Researcher: The target is a polymerase beta nucleotidyltransferase domain-containing protein from Caldisericota: MEEIKKITKILLKKRFITFAILFGSFATHKAKETSDIDLGIFLKKNLTILDLGELVSELETITKRQIDIVTLNKLYEENPSFAYSIITTGKVLFTKDKNALSEYKTKVFLYYFDFKPTLRLINEAFIKRISEGRIGDRNYTG

The starting nanobody is: QVQLVETGGGLVQPGGSLRLSCTASGFTFSSYVSTWYRQAPGKQRELVAVIMRSSGRTNYTDSVRGRFTISRDNTKNMVYLQMNSLKPEDTAVYYCNVNGGESWGQGTQVTVSS

Predicted starting complex, target first:
Amino acid sequence: MEEIKKITKILLKKRFITFAILFGSFATHKAKETSDIDLGIFLKKNLTILDLGELVSELETITKRQIDIVTLNKLYEENPSFAYSIITTGKVLFTKDKNALSEYKTKVFLYYFDFKPTLRLINEAFIKRISEGRIGDRNYTG
Amino acid sequence: QVQLVETGGGLVQPGGSLRLSCTASGFTFSSYVSTWYRQAPGKQRELVAVIMRSSGRTNYTDSVRGRFTISRDNTKNMVYLQMNSLKPEDTAVYYCNVNGGESWGQGTQVTVSS
């Protein structure tokens, strides 16, 4: 997957990207020769729509593949199911801030279980495991 | 100069259908992940449908999966939401956007009542 290495190198150079996650067929080893590359990015600062389109174009030029970019910053509250799918099936390409990534994953879990009423029985069992001091006890204050 | 216009809302009985349309100016949907959101009174805005710009793969919130279909027409710079088997809980103002977009249109009201 030489395309993924090229993408990672480019995204690392962007100061406004804190972490990036590969998802979709490339992350699940189901990519085909014509498959698109799906990327979640967590931004240090908002991009304009035009700046975001320019990043897509740069990556497409280098990889010769179509690129989908999903900004992660608000996704955990706007569509917890989509955010959950990305963090549970995706592969982290890099993070410049391990605490920011860990906090993001925690928010995704909290929102996902709050927004899935059909999973409430399962959610109660999962929250009990979290209260045993694994993920939830690591919420950060600075 | 980024502008989004939603149309196609209305009053419909449970089980009915509506097709929402979205046009944009100042950018083209073909370069972005396109989205539909909804917001009911007193509730948080929900991202109900996503279509990946290149693969055409879609994502839906669980409450609408199998009933709603997002699509796009890149030649007309339009995004659509086909809503079937509508339920009272689908009542909301619906907005189109792109992922990461900060500009919002006025939205279009969908009301499902018996």

Where do they meet?

Modeller: The site spans helices bearing target I49, E60, E78 and F82, a strand running through D68, V70 and T71, and an acidic patch where D36 and D38 join D68. Numbering is sequential along each chain, not by an antibody scheme. All structures and outcomes here are predictions, with no measured affinities behind them.

Researcher: The first step is V33I/R57Y. What do the original residues touch?

Modeller: Binder V33 grazes target D68, I69 and V70, while R57 forms a salt bridge with target D38. The variant ranks far lower than the start and has no reliable pose. Lost charge or added bulk could be responsible.

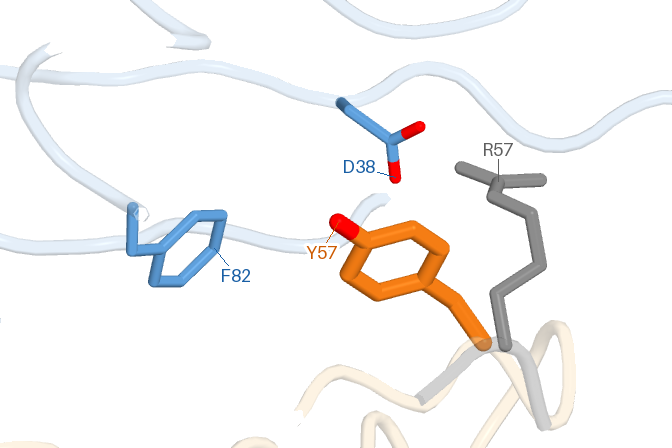
R57Y overlaid on the earlier pose near target D38 and F82, with the old side chain gray, the new orange and target residues blue. Dashes in these pictures mark polar contacts in a single prediction; the description keeps to bonds found in a majority of the models.

Researcher: What about S55G, in CDR2?

Modeller: The backbone of S55 hydrogen-bonds to target D36. This substitution ranks higher and becomes the incumbent, the design that further steps build on. G55 makes no persistent contact, and binder S54 leaves target Q66, so contacts don't explain the gain. Glycine may ease the loop's turn.

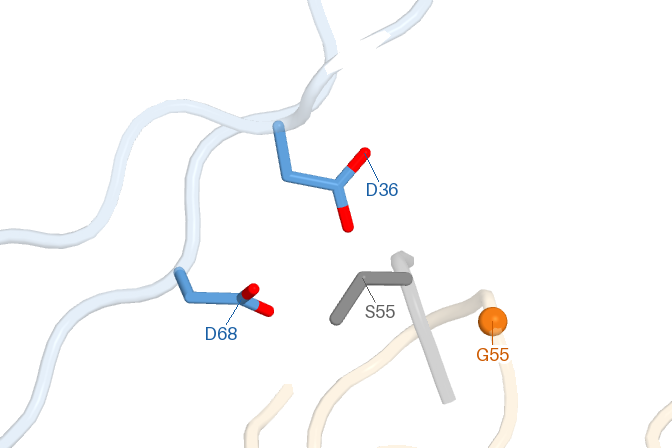
S55G beside target D36 and D68.

Researcher: And R57G/N99Q?

Modeller: In the incumbent, R57 pairs with target D36, D38 and D68, while N99 rests against target V70 and hydrogen-bonds to T71. The pair ranks lower. Q99 preserves those contacts, but G57 loses the salt bridges, the likelier cause. Binder L47 and N59 also lose hydrogen bonds to target N79.

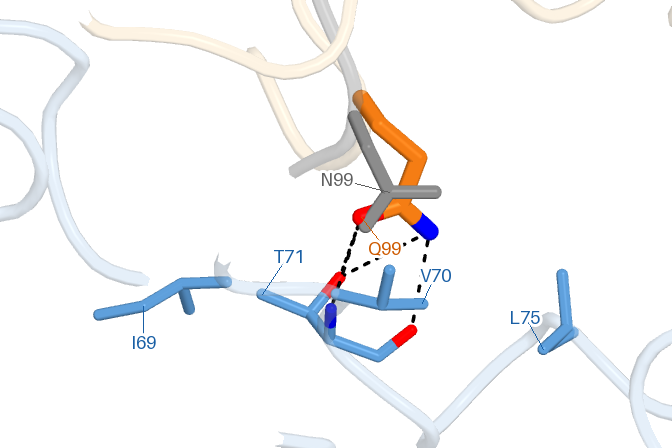
N99Q near target I69, V70, T71 and L75.

Researcher: How does N99Q/E102D fare, in CDR3?

Modeller: N99 engages target V70 and T71, and E102 lies against target N46. This ranks higher, and both substitutions join G55 in the incumbent. Q99 keeps its hydrogen bonds and adds packing against T71. The shorter D102 meets target T48 and hydrogen-bonds to the I49 backbone, although binder L47 loses its backbone bonds to target E78 and N79. CDR3 may fit more closely, but neither substitution can take sole credit.

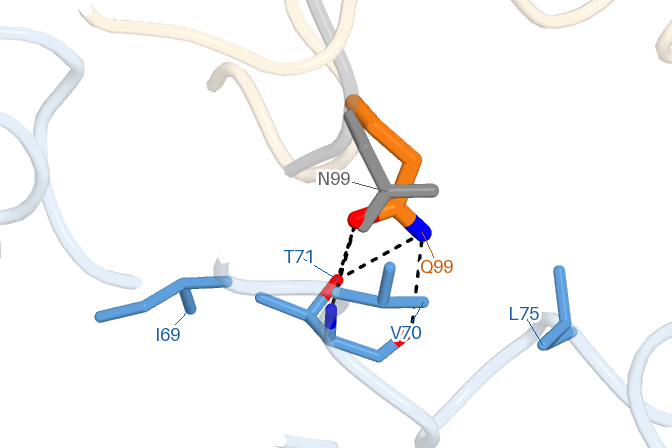
N99Q with target I69, V70, T71 and L75.

Researcher: What does Q99L do?

Modeller: It replaces the amide bonded to target T71's backbone and side chain. The design ranks lower. Leucine still touches target V70, but its side chain cannot hydrogen-bond, suggesting that packing alone is insufficient here.

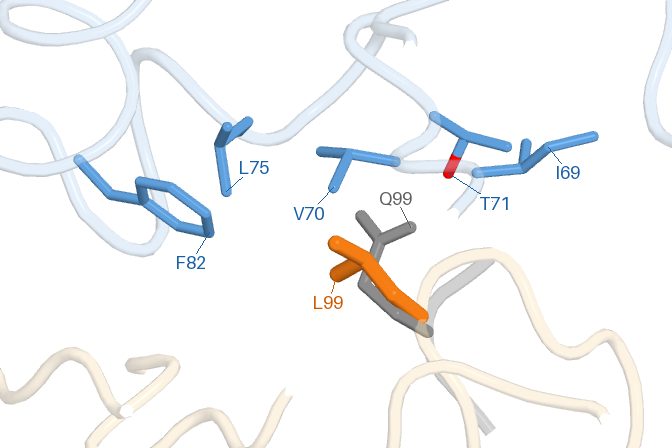
Q99L near target V70, T71 and L75.

Researcher: And Y32S, in CDR1?

Modeller: Y32 lies across target I49, L52 and G53 and hydrogen-bonds to the I49 backbone. Serine ranks far lower, with no dependable pose. It is probably too short to cover that helical surface or reach the backbone.

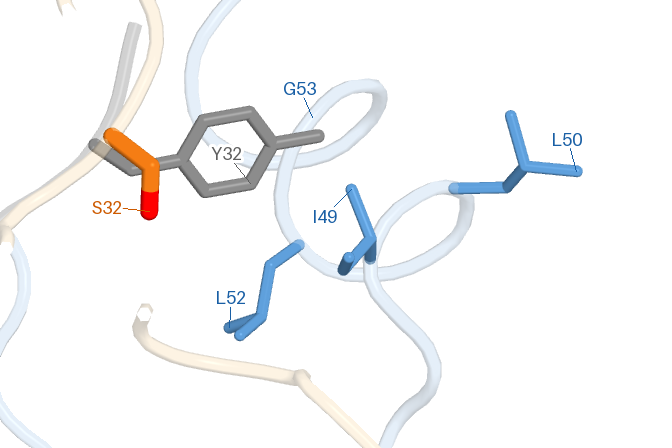
Y32S beside target I49, L50, L52 and G53.

Researcher: What happens with F27M/R57E?

Modeller: F27, in CDR1, leans on target I49, and R57 bridges the acidic patch. The result ranks far below the incumbent. M27 retains the I49 contact, whereas E57 puts a negative charge near target D38. Repulsion replacing attraction is the likely problem, though methionine may contribute.

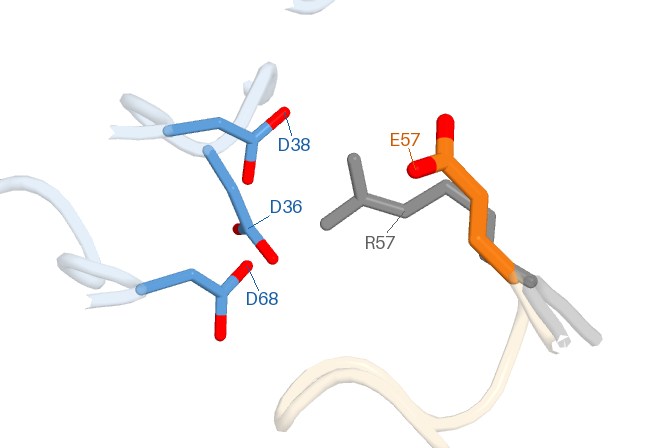
R57E facing target D36, D38 and D68.

Researcher: How about V33N?

Modeller: V33, in CDR1, sits against target D68. Asparagine ranks far lower. It gains a hydrogen bond to target I69's backbone, but binder M52 loses target F23, R57 loses its bridge to target D36, and Q99 stops packing against target T71. The new bond seems to come at the expense of the surrounding fit.

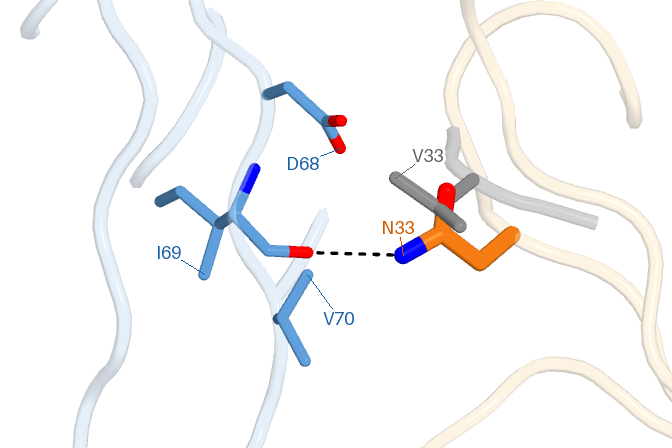
V33N beside target D68, I69 and V70.

Researcher: What about G100S/D102L?

Modeller: G100 skims target L47, L52 and T71, while D102 engages target T48 and the I49 backbone. Together they rank far lower once substituted. S100 makes only faint contact, and L102 touches I49 without the hydrogen bond. Losing that bond or glycine's flexibility could unsettle CDR3.

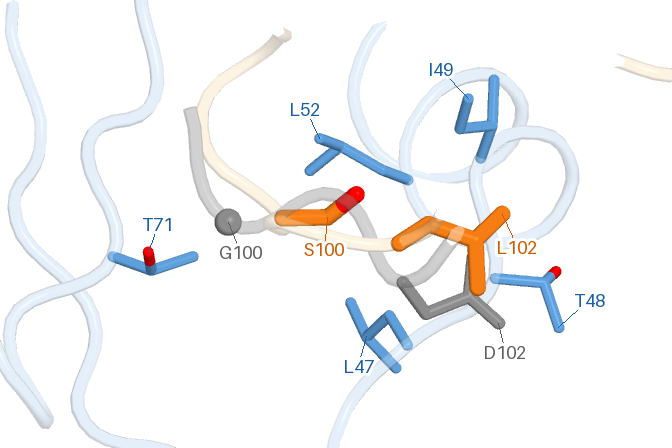
G100S/D102L among target L47, T48, I49, L52 and T71.

Researcher: And R57Y/N97G?

Modeller: R57 holds the target's aspartates, and N97, in CDR3, only brushes target I49. This step ranks far lower. Y57 merely grazes target F82, G97 has no lasting contact, and binder D102 loses target T48 and I49. The missing positive charge probably matters, and glycine may also loosen CDR3.

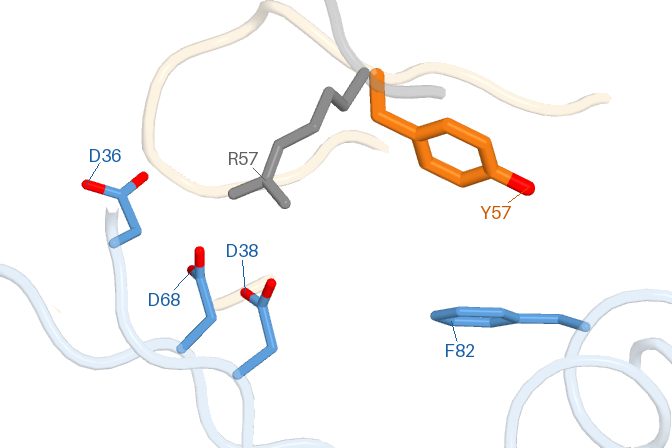
R57Y near target D36, D38, D68 and F82.

Researcher: How does V33F/N97I compare?

Modeller: V33 contacts target D68, and N97 lies at the edge of target I49. The variant ranks far lower and cannot be placed with confidence. Phenylalanine might crowd the target strand, but its effect can't be separated from isoleucine's.

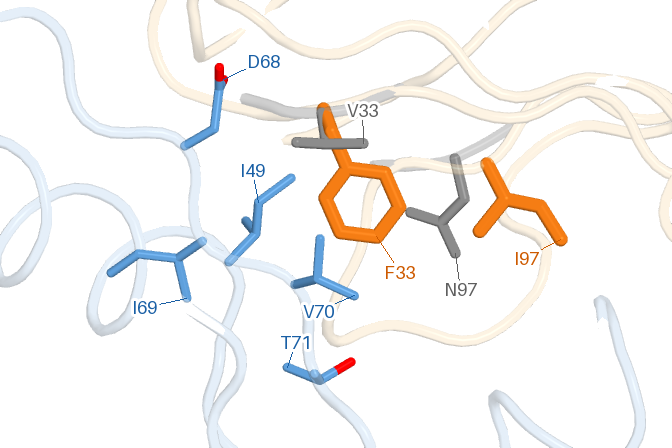
V33F/N97I with target I49, D68, I69, V70 and T71.

Researcher: What of V50F/N59V, in CDR2?

Modeller: Binder V50 lightly touches target N79 and F82, and N59 rests on F82. The ranking is about level, so the incumbent stays. F50 reaches target L75 and F82, and V59 meets N79 and F82, but binder M52 loses F82. This looks like packing redistributed without net benefit.

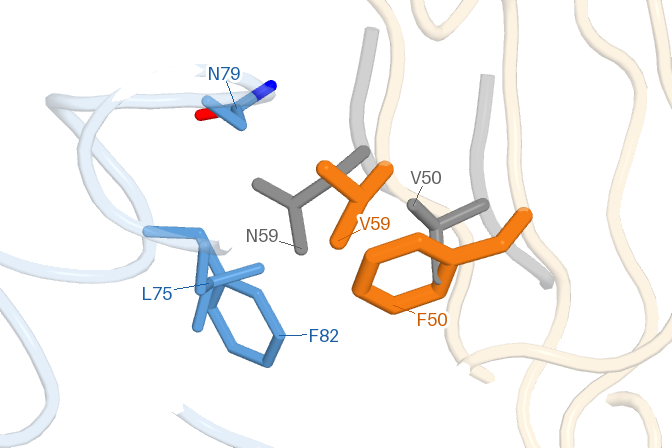
V50F/N59V beside target L75, N79 and F82.

Researcher: And N97F/Q99Y?

Modeller: N97 has marginal contact with target I49, while Q99 packs against target V70 and bonds to T71. The combination ranks far lower, leaving no trustworthy pose. Two aromatic rings may be too bulky here, and the glutamine amide is gone.

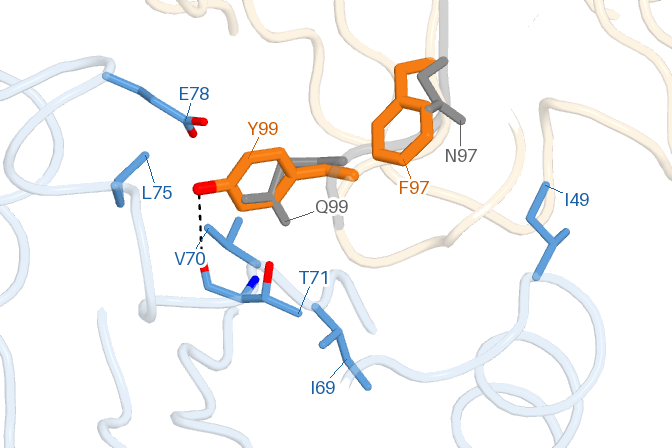
N97F/Q99Y near target I49, V70, T71 and L75.

Researcher: What comes of Y32W/N59S?

Modeller: Y32 covers the target helix around I49, and N59 touches target F82. This ranks far lower, without a credible pose. Tryptophan is larger than tyrosine and lacks its hydroxyl, which may spoil the fit, although N59S could share the blame.

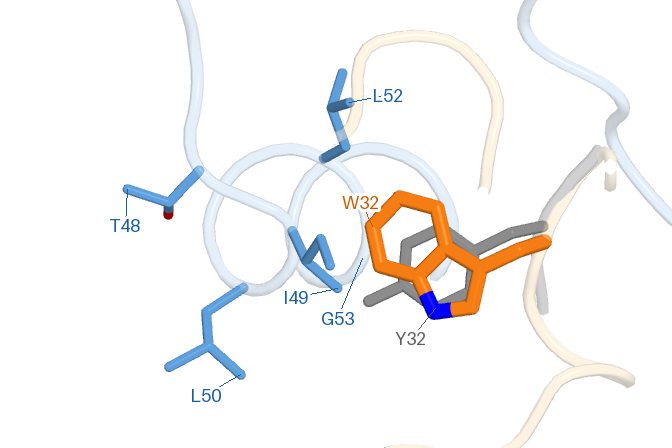
Y32W beside target T48, I49, L52 and G53.

Researcher: And Y32I?

Modeller: It removes the ring lying on target I49, L52 and G53, along with its hydroxyl. Isoleucine ranks far lower, and its placement is uncertain. Hydrophobicity alone apparently cannot replace tyrosine's shape and hydrogen bond.

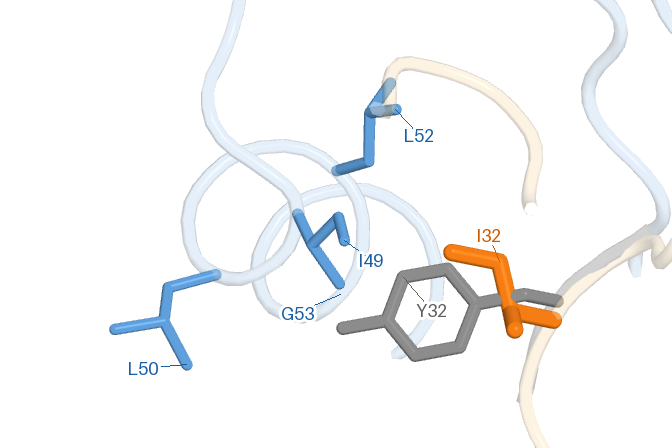
Y32I near target I49, L50, L52 and G53.

Researcher: Which design is best overall?

Modeller: The one carrying S55G/N99Q/E102D, which ranks far higher than the start and has a confidently predicted interface: QVQLVETGGGLVQPGGSLRLSCTASGFTFSSYVSTWYRQAPGKQRELVAVIMRSGGRTNYTDSVRGRFTISRDNTKNMVYLQMNSLKPEDTAVYYCNVQGGDSWGQGTQVTVSS

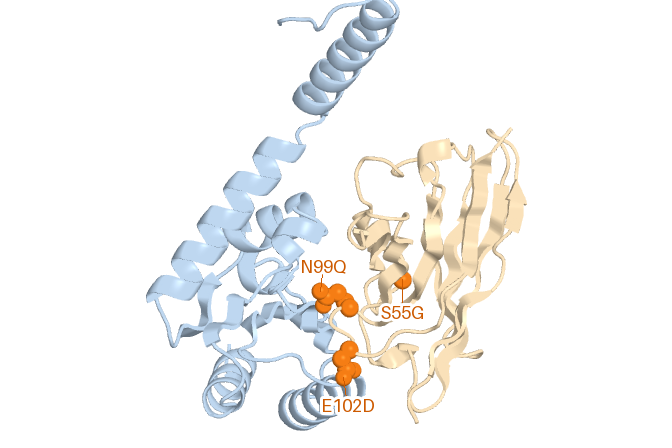
The final complex, target pale blue and binder pale orange, with side chains that differ from the start as orange spheres.

Researcher: What does this target want from a binder?

Modeller: The predictions favor positive charge facing its acids: binder R57 against target D36, D38 and D68, with the unvaried R53 against target E60. They favor tyrosine at binder position 32 on the target's I49 helix, and compact valine at 33 beside the strand. Binder F27, V98 and M52 supply further hydrophobic packing.

In CDR3, they favor a hydrogen-bonding amide at 99 for target T71, paired with aspartate at 102 for the target's I49 backbone. In CDR2, glycine suits 55, while greater hydrophobicity at 50 and 59 together brings no clear gain.

They argue against replacing Y32, putting asparagine at 33, or trading CDR3's hydrogen bonds for leucine packing. Removing or reversing the charge at 57 and adding bulk at 33, 97 or 99 also look best avoided, though that evidence comes from paired substitutions.